Student: Which surface of the target does this nanobody cover?

Tutor: It covers a patch of strands and adjoining loops on a ChsH2 C-terminal OB-fold domain-containing protein from Pseudomonadota. The structures and binding outcomes are all computed, not measured.

Student: The target sequence is: MSQGPEAQFHEYLQEGRFMIQRSKTDGRYVFYPRMVNPHTNEDDLEWVEASGEAIVYATTTTSRRPEQGGNYNVALVDLAEGPRMMARVVDVDPDDVAIGMKLKARIGDINGKPVVLFAPKEGA

The starting nanobody, numbered sequentially rather than by an antibody scheme, is: EVQLVESGGGLVQPGRSLTLSCAASGFTSDNIRMGWYRQAPGKQRELVAAILRTLSFYADSVKGRFTISRDNAKNSIYLQMNSLRPEDTALYYCAADDVGYFDVYWGQGTQVTVSS

Predicted starting complex, target first:
Amino acid sequence: MSQGPEAQFHEYLQEGRFMIQRSKTDGRYVFYPRMVNPHTNEDDLEWVEASGEAIVYATTTTSRRPEQGGNYNVALVDLAEGPRMMARVVDVDPDDVAIGMKLKARIGDINGKPVVLFAPKEGA
Amino acid sequence: EVQLVESGGGLVQPGRSLTLSCAASGFTSDNIRMGWYRQAPGKQRELVAAILRTLSFYADSVKGRFTISRDNAKNSIYLQMNSLRPEDTALYYCAADDVGYFDVYWGQGTQVTVSS
């Protein structure tokens, strides 16, 4: 039984790879992982390594008590390849994350699970 | 309605330069990603370069040789193509979208041929 696309994505993360899907038909990129391309309604998606380049589209700070780890960011980011994804921006005060901020992806760990995190890009 | 008008394609010798232009109209948002795709005969269409606000993307095959830029006053993007190689030969399409997975608007394409 073959893996589903979400399982494949997480397997790539465990290998330290941020992979996204691209249409063989028109070259457009897709995220969240899918079996069928939502733009073409075809099974025409292939995995490719993401550049990791992104820009903040929308941002919020989630409040938490200091003893629970303190405040953290949740953002919608636009990948250079086109797709928009929800992500945590790190290495910056959550309140200082701004719309238009340039970001670079890395593979991090939250509660023992590999995840894609975004940090401010040098020279933004 | 959205319209994209491409220009600047042609036949050039290897090692030379060419500038592609794409004039856009009909957009009402400042959150529009614009860029260039290319498709060679028998090949898949591929993203070559794109620009969204201050964020630029380049395919590995063109980094250091191609530069994308945007002139907001003219609602235009440009692709400066330096050090052209025969493998850059393709039909180049201007494309634009509202960022995300919404519809992409395509130009008609402009042919670039790099040949002796």

Would mutating the binder's Phe57 to Leu help or hurt the interaction?

Tutor: It is predicted to hurt. This CDR2 ring rests against target Ala80 and Glu81, and with Leu no reliable pose emerges. A smaller, branched side chain probably covers that loop less well.

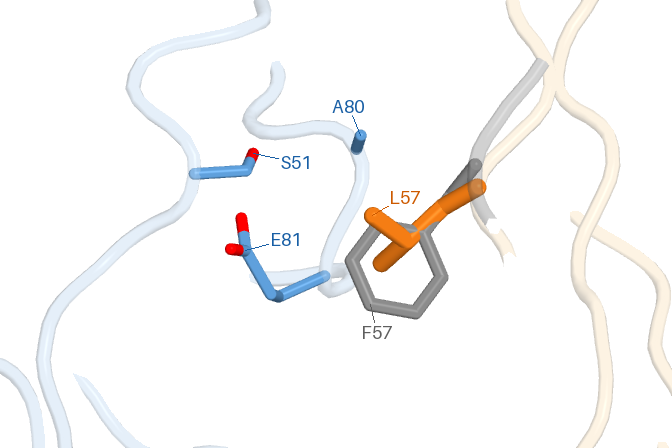
Phe57 to Leu, with the old side chain gray, the new one orange and target Ser51, Ala80 and Glu81 blue. These views use one predicted model apiece and draw its polar contacts as dashes; the text follows the consensus of the predictions, so the two can differ.

Student: Is Phe57 to Asn with Val104 to Gln a gain, a loss or neutral?

Tutor: A predicted loss. Polar amides replace both the ring and the CDR3 valine that lies against target Arg28, and the binder's placement becomes uncertain. Losing the ring may be enough to explain it.

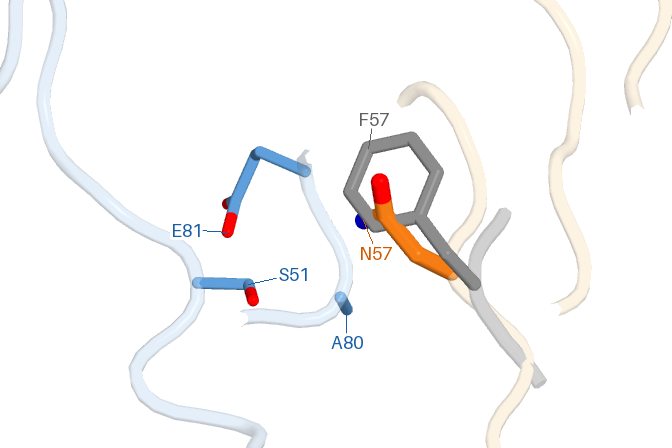
Phe57 to Asn, near target Ser51, Ala80 and Glu81.

Student: Is binding preserved, improved or reduced following Tyr101 to Asn?

Tutor: Improved, in the prediction, making this the current lead. Neither residue touches the target steadily here, so the benefit seems indirect: binder Asp97 gains a salt bridge to target Arg28, and binder Phe102 settles against target Pro38.

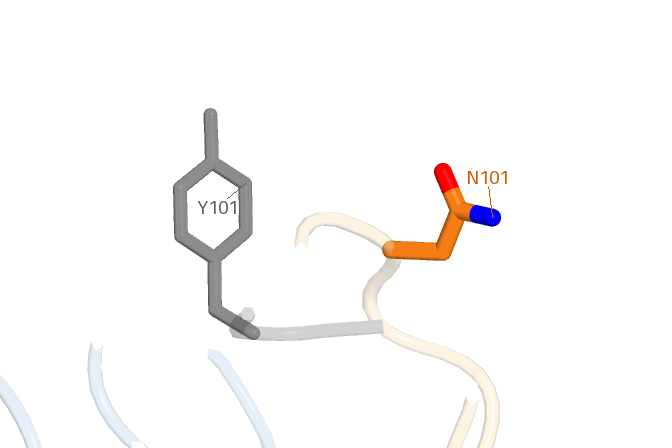
Tyr101 to Asn, with the old binder overlaid on the new pose and no target residue close enough to draw.

Student: Would adding Gly100 to Pro and Phe102 to Asp help or hurt?

Tutor: They are expected to help, and both join the current lead. Gly100 has no lasting contact, whereas Pro meets target Arg84 and may stiffen CDR3. Position 102 trades packing against target Pro38 and His39 for a faint touch on Arg28, and binder Asp97 loses its salt bridge. Neither mutation can be credited separately.

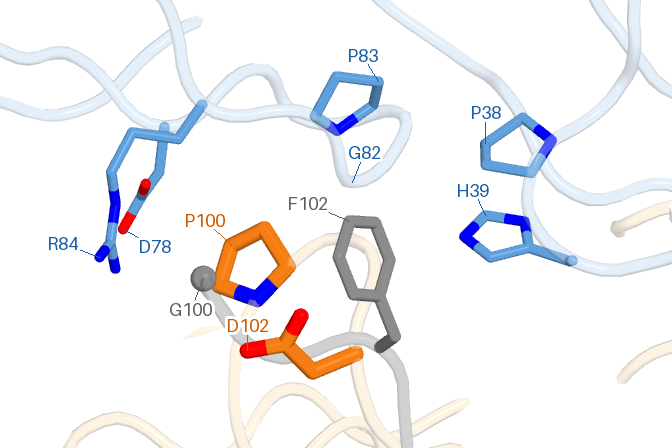
Gly100 to Pro and Phe102 to Asp, with target Pro38, His39 and Arg84.

Student: How would you label Leu52 to Phe with Asn101 to Gly?

Tutor: A large predicted loss. In the current lead, Leu52 contacts target Asp78 and Asn101 makes a backbone hydrogen bond to target His39. The variant has no dependable pose, perhaps because Phe crowds the interface or Gly loosens CDR3.

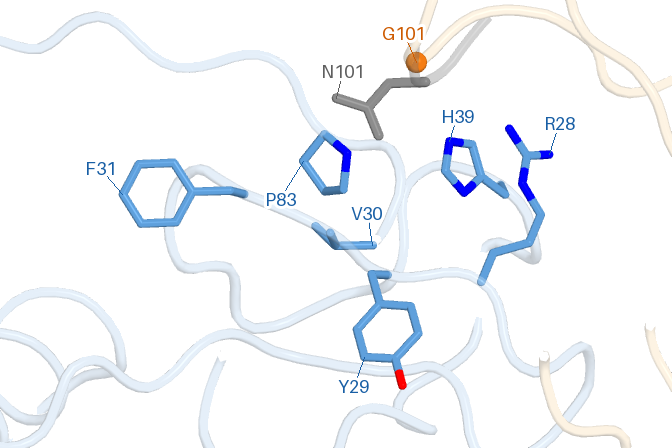
Asn101 to Gly, with target Arg28, Tyr29 and His39.

Student: What happens to binding after Pro100 to Tyr and Val104 to Glu?

Tutor: Predicted binding is reduced. Position 100 swaps target Arg84 for target Tyr57. Glu104 keeps the packing against target Arg28 and adds a salt bridge, but sits near target Asp26. Repulsion there, or losing proline, may outweigh the new bridge.

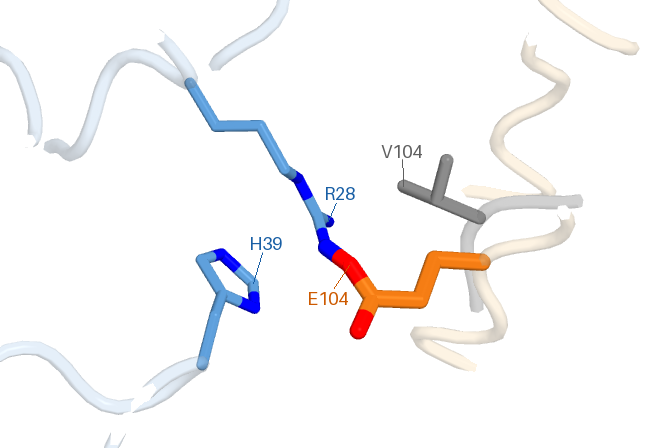
Val104 to Glu, near target Arg28 and His39.

Student: Do Asn31 to Met and Phe57 to Ile help or hurt?

Tutor: They hurt modelled binding badly, leaving no trustworthy pose. Asn31, in CDR1, only grazes target Tyr57 and Arg84, so removing the binder's ring from target Ala80 and Glu81 is the likelier cause.

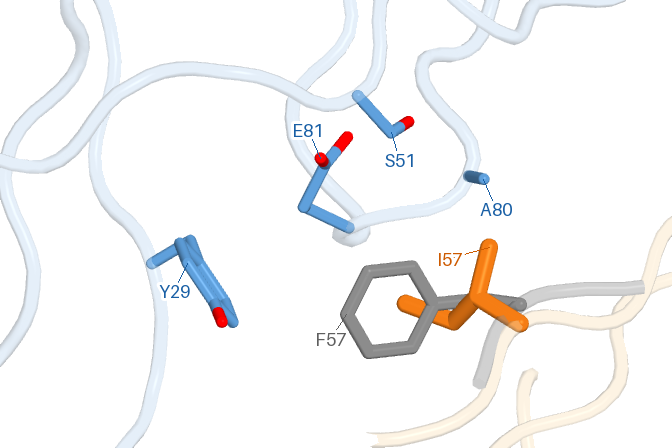
Phe57 to Ile, with target Tyr29, Ala80 and Glu81.

Student: Gain, loss or neutral for Leu55 to Tyr with Asp102 to Arg?

Tutor: A large computed loss, with a different pose. Leu55, in CDR2, nestles against target Ala54, Ile55 and Ala80. Tyr instead lies against target Tyr29, Ala80 and Glu81 and hydrogen bonds to Ser51, suggesting it does not fit the original spot. Position 102 shifts its light contact from target Arg28 to Pro38.

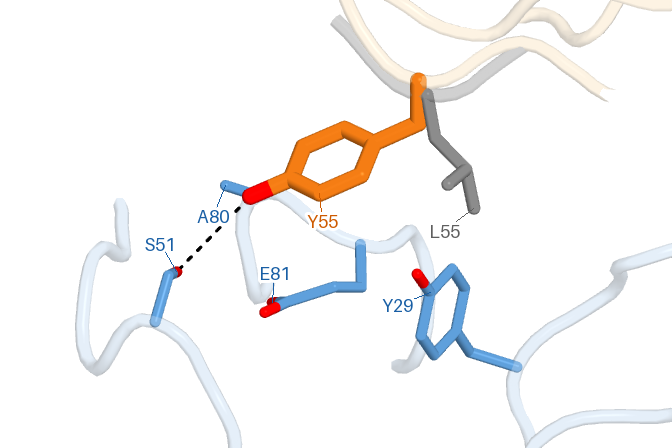
Leu55 to Tyr, with the old binder overlaid on the new pose near target Tyr29, Ser51, Ala80 and Glu81.

Student: How does binding fare after Val99 to Ser?

Tutor: It is preserved in the prediction, and the current lead stays as it is. This CDR3 valine only brushes target Arg84 and Ser makes no steady contact, so little seems at stake.

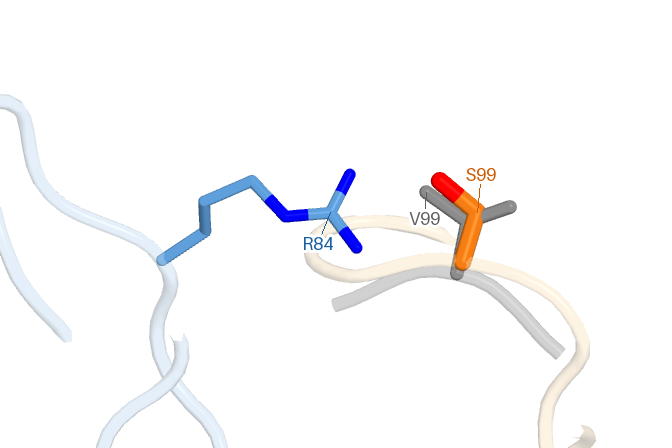
Val99 to Ser, near target Arg84.

Student: Would Thr54 to Asp help or hurt?

Tutor: Neither, really, as modelled, so Thr stays. Both make a backbone hydrogen bond to target Lys102, which need not depend on the side chain. Asp also leans against that lysine, while binder Pro100 loses its packing with target Arg84, possibly offsetting any benefit.

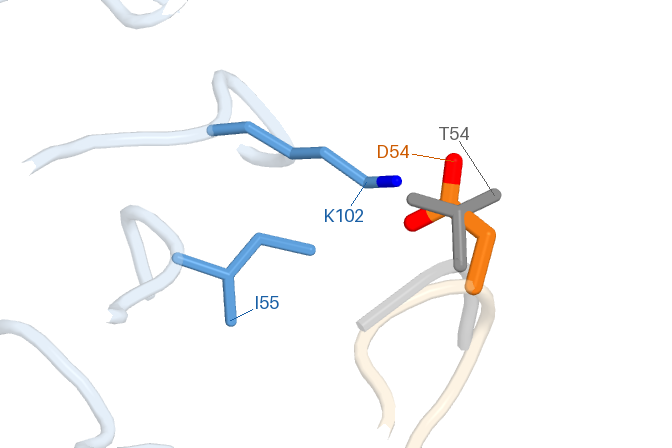
Thr54 to Asp, near target Ile55 and Lys102.

Student: Which label fits Asp97 to Glu together with Val99 to Ser?

Tutor: A predicted gain, and both enter the current lead. Position 97 has no steady contact before or after, and position 99 loses its slight touch on target Arg84. Elsewhere, binder Phe57 now reaches target Tyr29. Ser99 alone is neutral, which points to Glu97 or the combination, though the contacts do not show how.

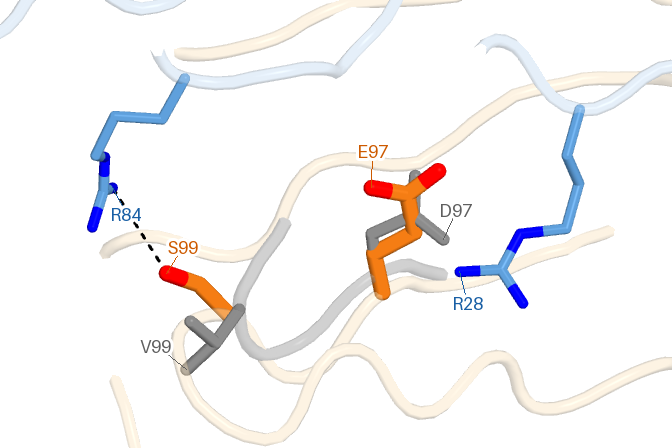
Asp97 to Glu and Val99 to Ser, with target Arg28 and Arg84.

Student: Is binding preserved, improved or reduced by Leu55 to Asp?

Tutor: Greatly reduced, by prediction. Leu covers target Glu53, Ala54, Ile55 and Ala80, a largely nonpolar patch with an acidic edge that probably disfavors a carboxylate. The pose changes, with Asp forming a salt bridge to target Arg22 and a hydrogen bond to Tyr29. New polar bonds need not mean a better interface.

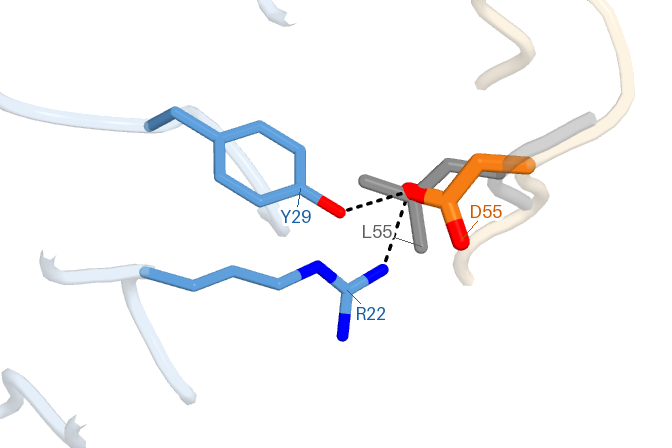
Leu55 to Asp, with the old binder overlaid on the new pose near target Arg22 and Tyr29.

Student: Would Arg33 to Tyr with Val104 to Ile help or hurt?

Tutor: The pair is expected to hurt greatly, and yields no reliable pose. Arg33, in CDR1, hydrogen bonds to the backbone of target Ala80 and Glu81 and rests on Gly82. Tyr probably cannot reproduce those bonds. Ile is a milder change beside target Arg28, but this trial does not separate them.

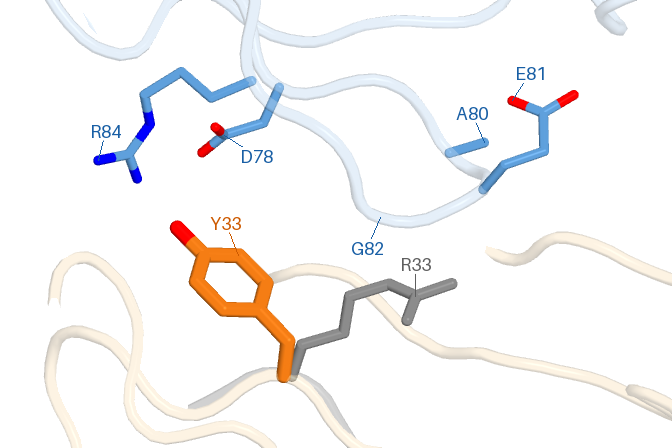
Arg33 to Tyr, overlaid on the earlier pose near target Ala80, Glu81 and Gly82.

Student: Is Phe57 to Trp with Val104 to Gln a gain, a loss or neutral?

Tutor: Neutral, as computed, so neither is kept. Trp retains the contacts with target Tyr29, Ala80 and Glu81 and adds a hydrogen bond to Glu81. Gln still lies against target Arg28, which gains a salt bridge from binder Glu97. The larger ring appears tolerated in this pairing.

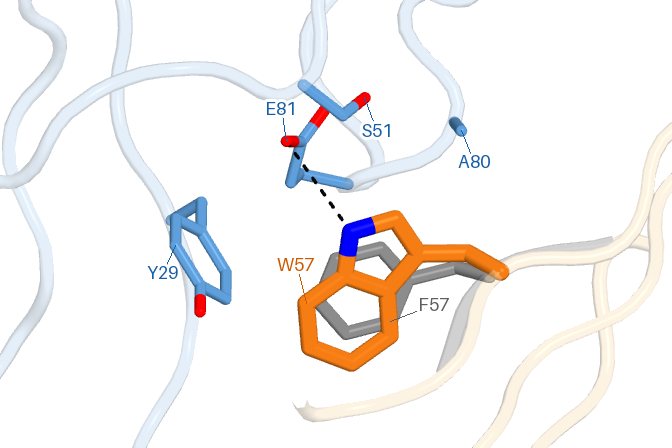
Phe57 to Trp, with target Tyr29, Ala80 and Glu81.

Student: What becomes of binding with Leu52 to Met and Phe57 to Pro?

Tutor: Predicted binding falls sharply, and the binder cannot be placed with confidence. Pro removes the ring from target Tyr29, Ala80 and Glu81 and may distort the backbone, while flexible Met may fit less well than Leu against target Asp78.

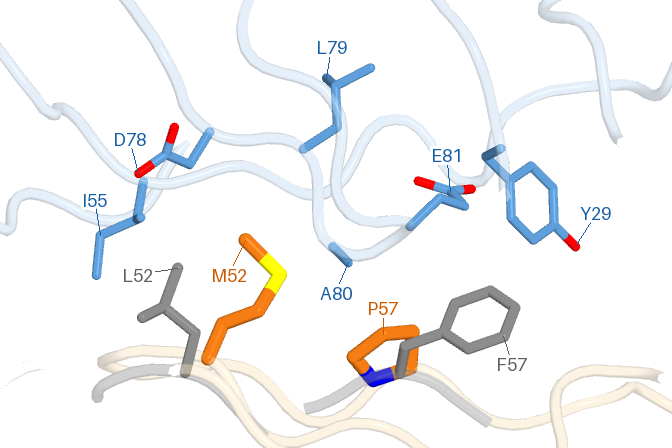
Leu52 to Met and Phe57 to Pro, overlaid on the earlier pose near target Tyr29, Asp78, Ala80 and Glu81.

Student: Do Arg33 to His and Phe57 to Tyr help or hurt?

Tutor: They hurt severely in the prediction, with no settled pose. Both original residues engage target Ala80 and Glu81. His may be too short for arginine's hydrogen bonds, and Tyr adds a hydroxyl whose own effect is unknown.

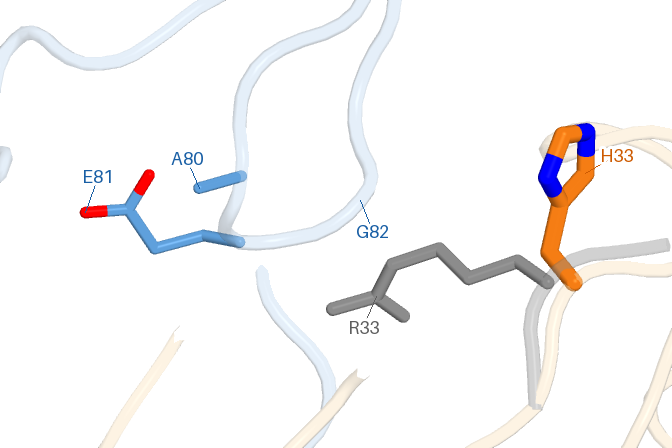
Arg33 to His, overlaid on the earlier pose near target Ala80, Glu81 and Gly82.

Student: How would you label Leu52 to Phe with Leu55 to Asn?

Tutor: A large modelled loss, with the pose unresolved. Phe adds bulk where Leu52 meets target Asp78, and Asn puts a polar group where Leu55 covers target Ala54 and Ile55. Either could spoil the fit.

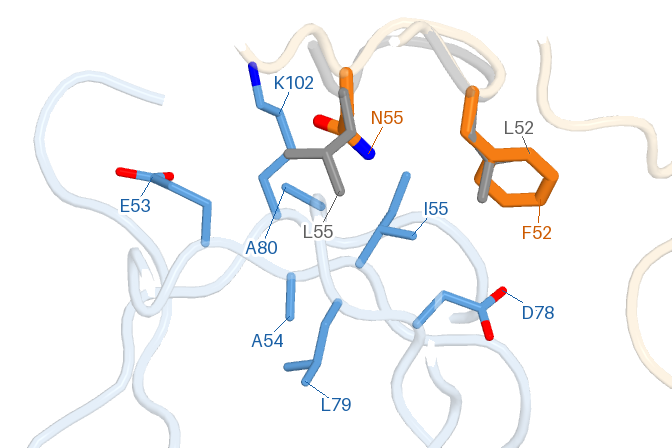
Leu52 to Phe and Leu55 to Asn, overlaid on the earlier pose near target Ala54, Ile55 and Asp78.

Student: Is binding preserved, improved or reduced following Arg33 to Glu and Phe57 to Leu?

Tutor: Greatly reduced, as computed, with no convincing pose. Glu cannot donate arginine's hydrogen bonds to the backbone of target Ala80 and Glu81, and may be repelled by that acidic region. Leu57 also removes the ring from the same loop.

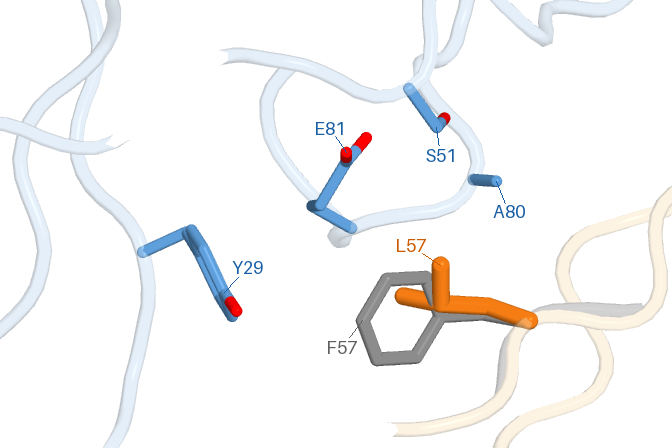
Phe57 to Leu, overlaid on the earlier pose near target Tyr29, Ala80 and Glu81.

Student: Would Leu55 to Tyr with Ser56 to Gly help or hurt?

Tutor: They are predicted to hurt considerably. The pose shifts, and Tyr again leaves target Ala54 and Ile55 to lie against Tyr29, Ala80 and Glu81, hydrogen bonding to Ser51. Gly loses serine's glancing contact with target Ala80. Seeing this with two different partner mutations suggests Tyr55 drives it.

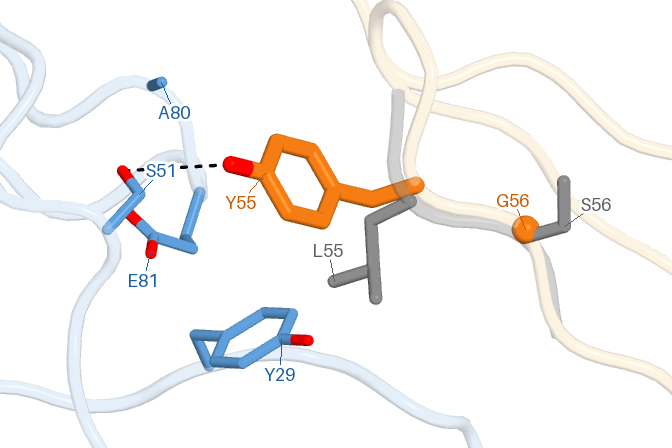
Leu55 to Tyr and Ser56 to Gly, with the old binder overlaid on the new pose near target Tyr29, Ser51, Ala80 and Glu81.

Student: Which design ranks best overall?

Tutor: The one carrying Asp97 to Glu, Val99 to Ser, Gly100 to Pro, Tyr101 to Asn and Phe102 to Asp, all in CDR3. Its predicted binding is far better than the start's, with moderate confidence in the interface. Its sequence is: EVQLVESGGGLVQPGRSLTLSCAASGFTSDNIRMGWYRQAPGKQRELVAAILRTLSFYADSVKGRFTISRDNAKNSIYLQMNSLRPEDTALYYCAAEDSPNDDVYWGQGTQVTVSS

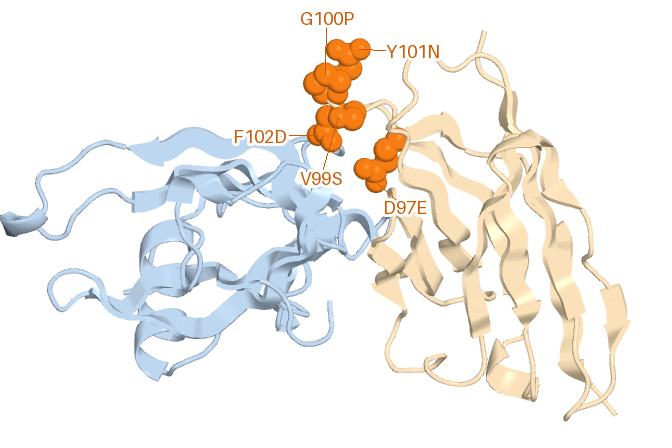
The final complex, with the target pale blue, the binder pale orange and side chains differing from the start as orange spheres.

Student: So what does this target want from a binder?

Tutor: The predictions favor Arg at binder position 33, donating hydrogen bonds to the backbone of target Ala80 and Glu81, and an aromatic ring at 57 covering that loop and target Tyr29. Phe suits, and Trp seems tolerated. They favor Leu at 55 for the patch around target Ala54 and Ile55, and Leu at 52 against target Asp78, although positions 33 and 52 are only tested alongside other mutations.

In the best model, binder framework residues Tyr37, Gln44, Arg45 and Leu47 line the target stretch from Lys24 to Tyr29. Binder Val104 rests against target Arg28, while binder Asp102 forms a salt bridge with it and a hydrogen bond to target His39. CDR3 appears to offer the most room for improvement, sometimes indirectly, as with Asn101.

The predictions argue against nonaromatic residues at binder position 57, Asp or Tyr at 55 and, less certainly, replacing Arg33 or Leu52 or placing an acid at 104 near target Asp26.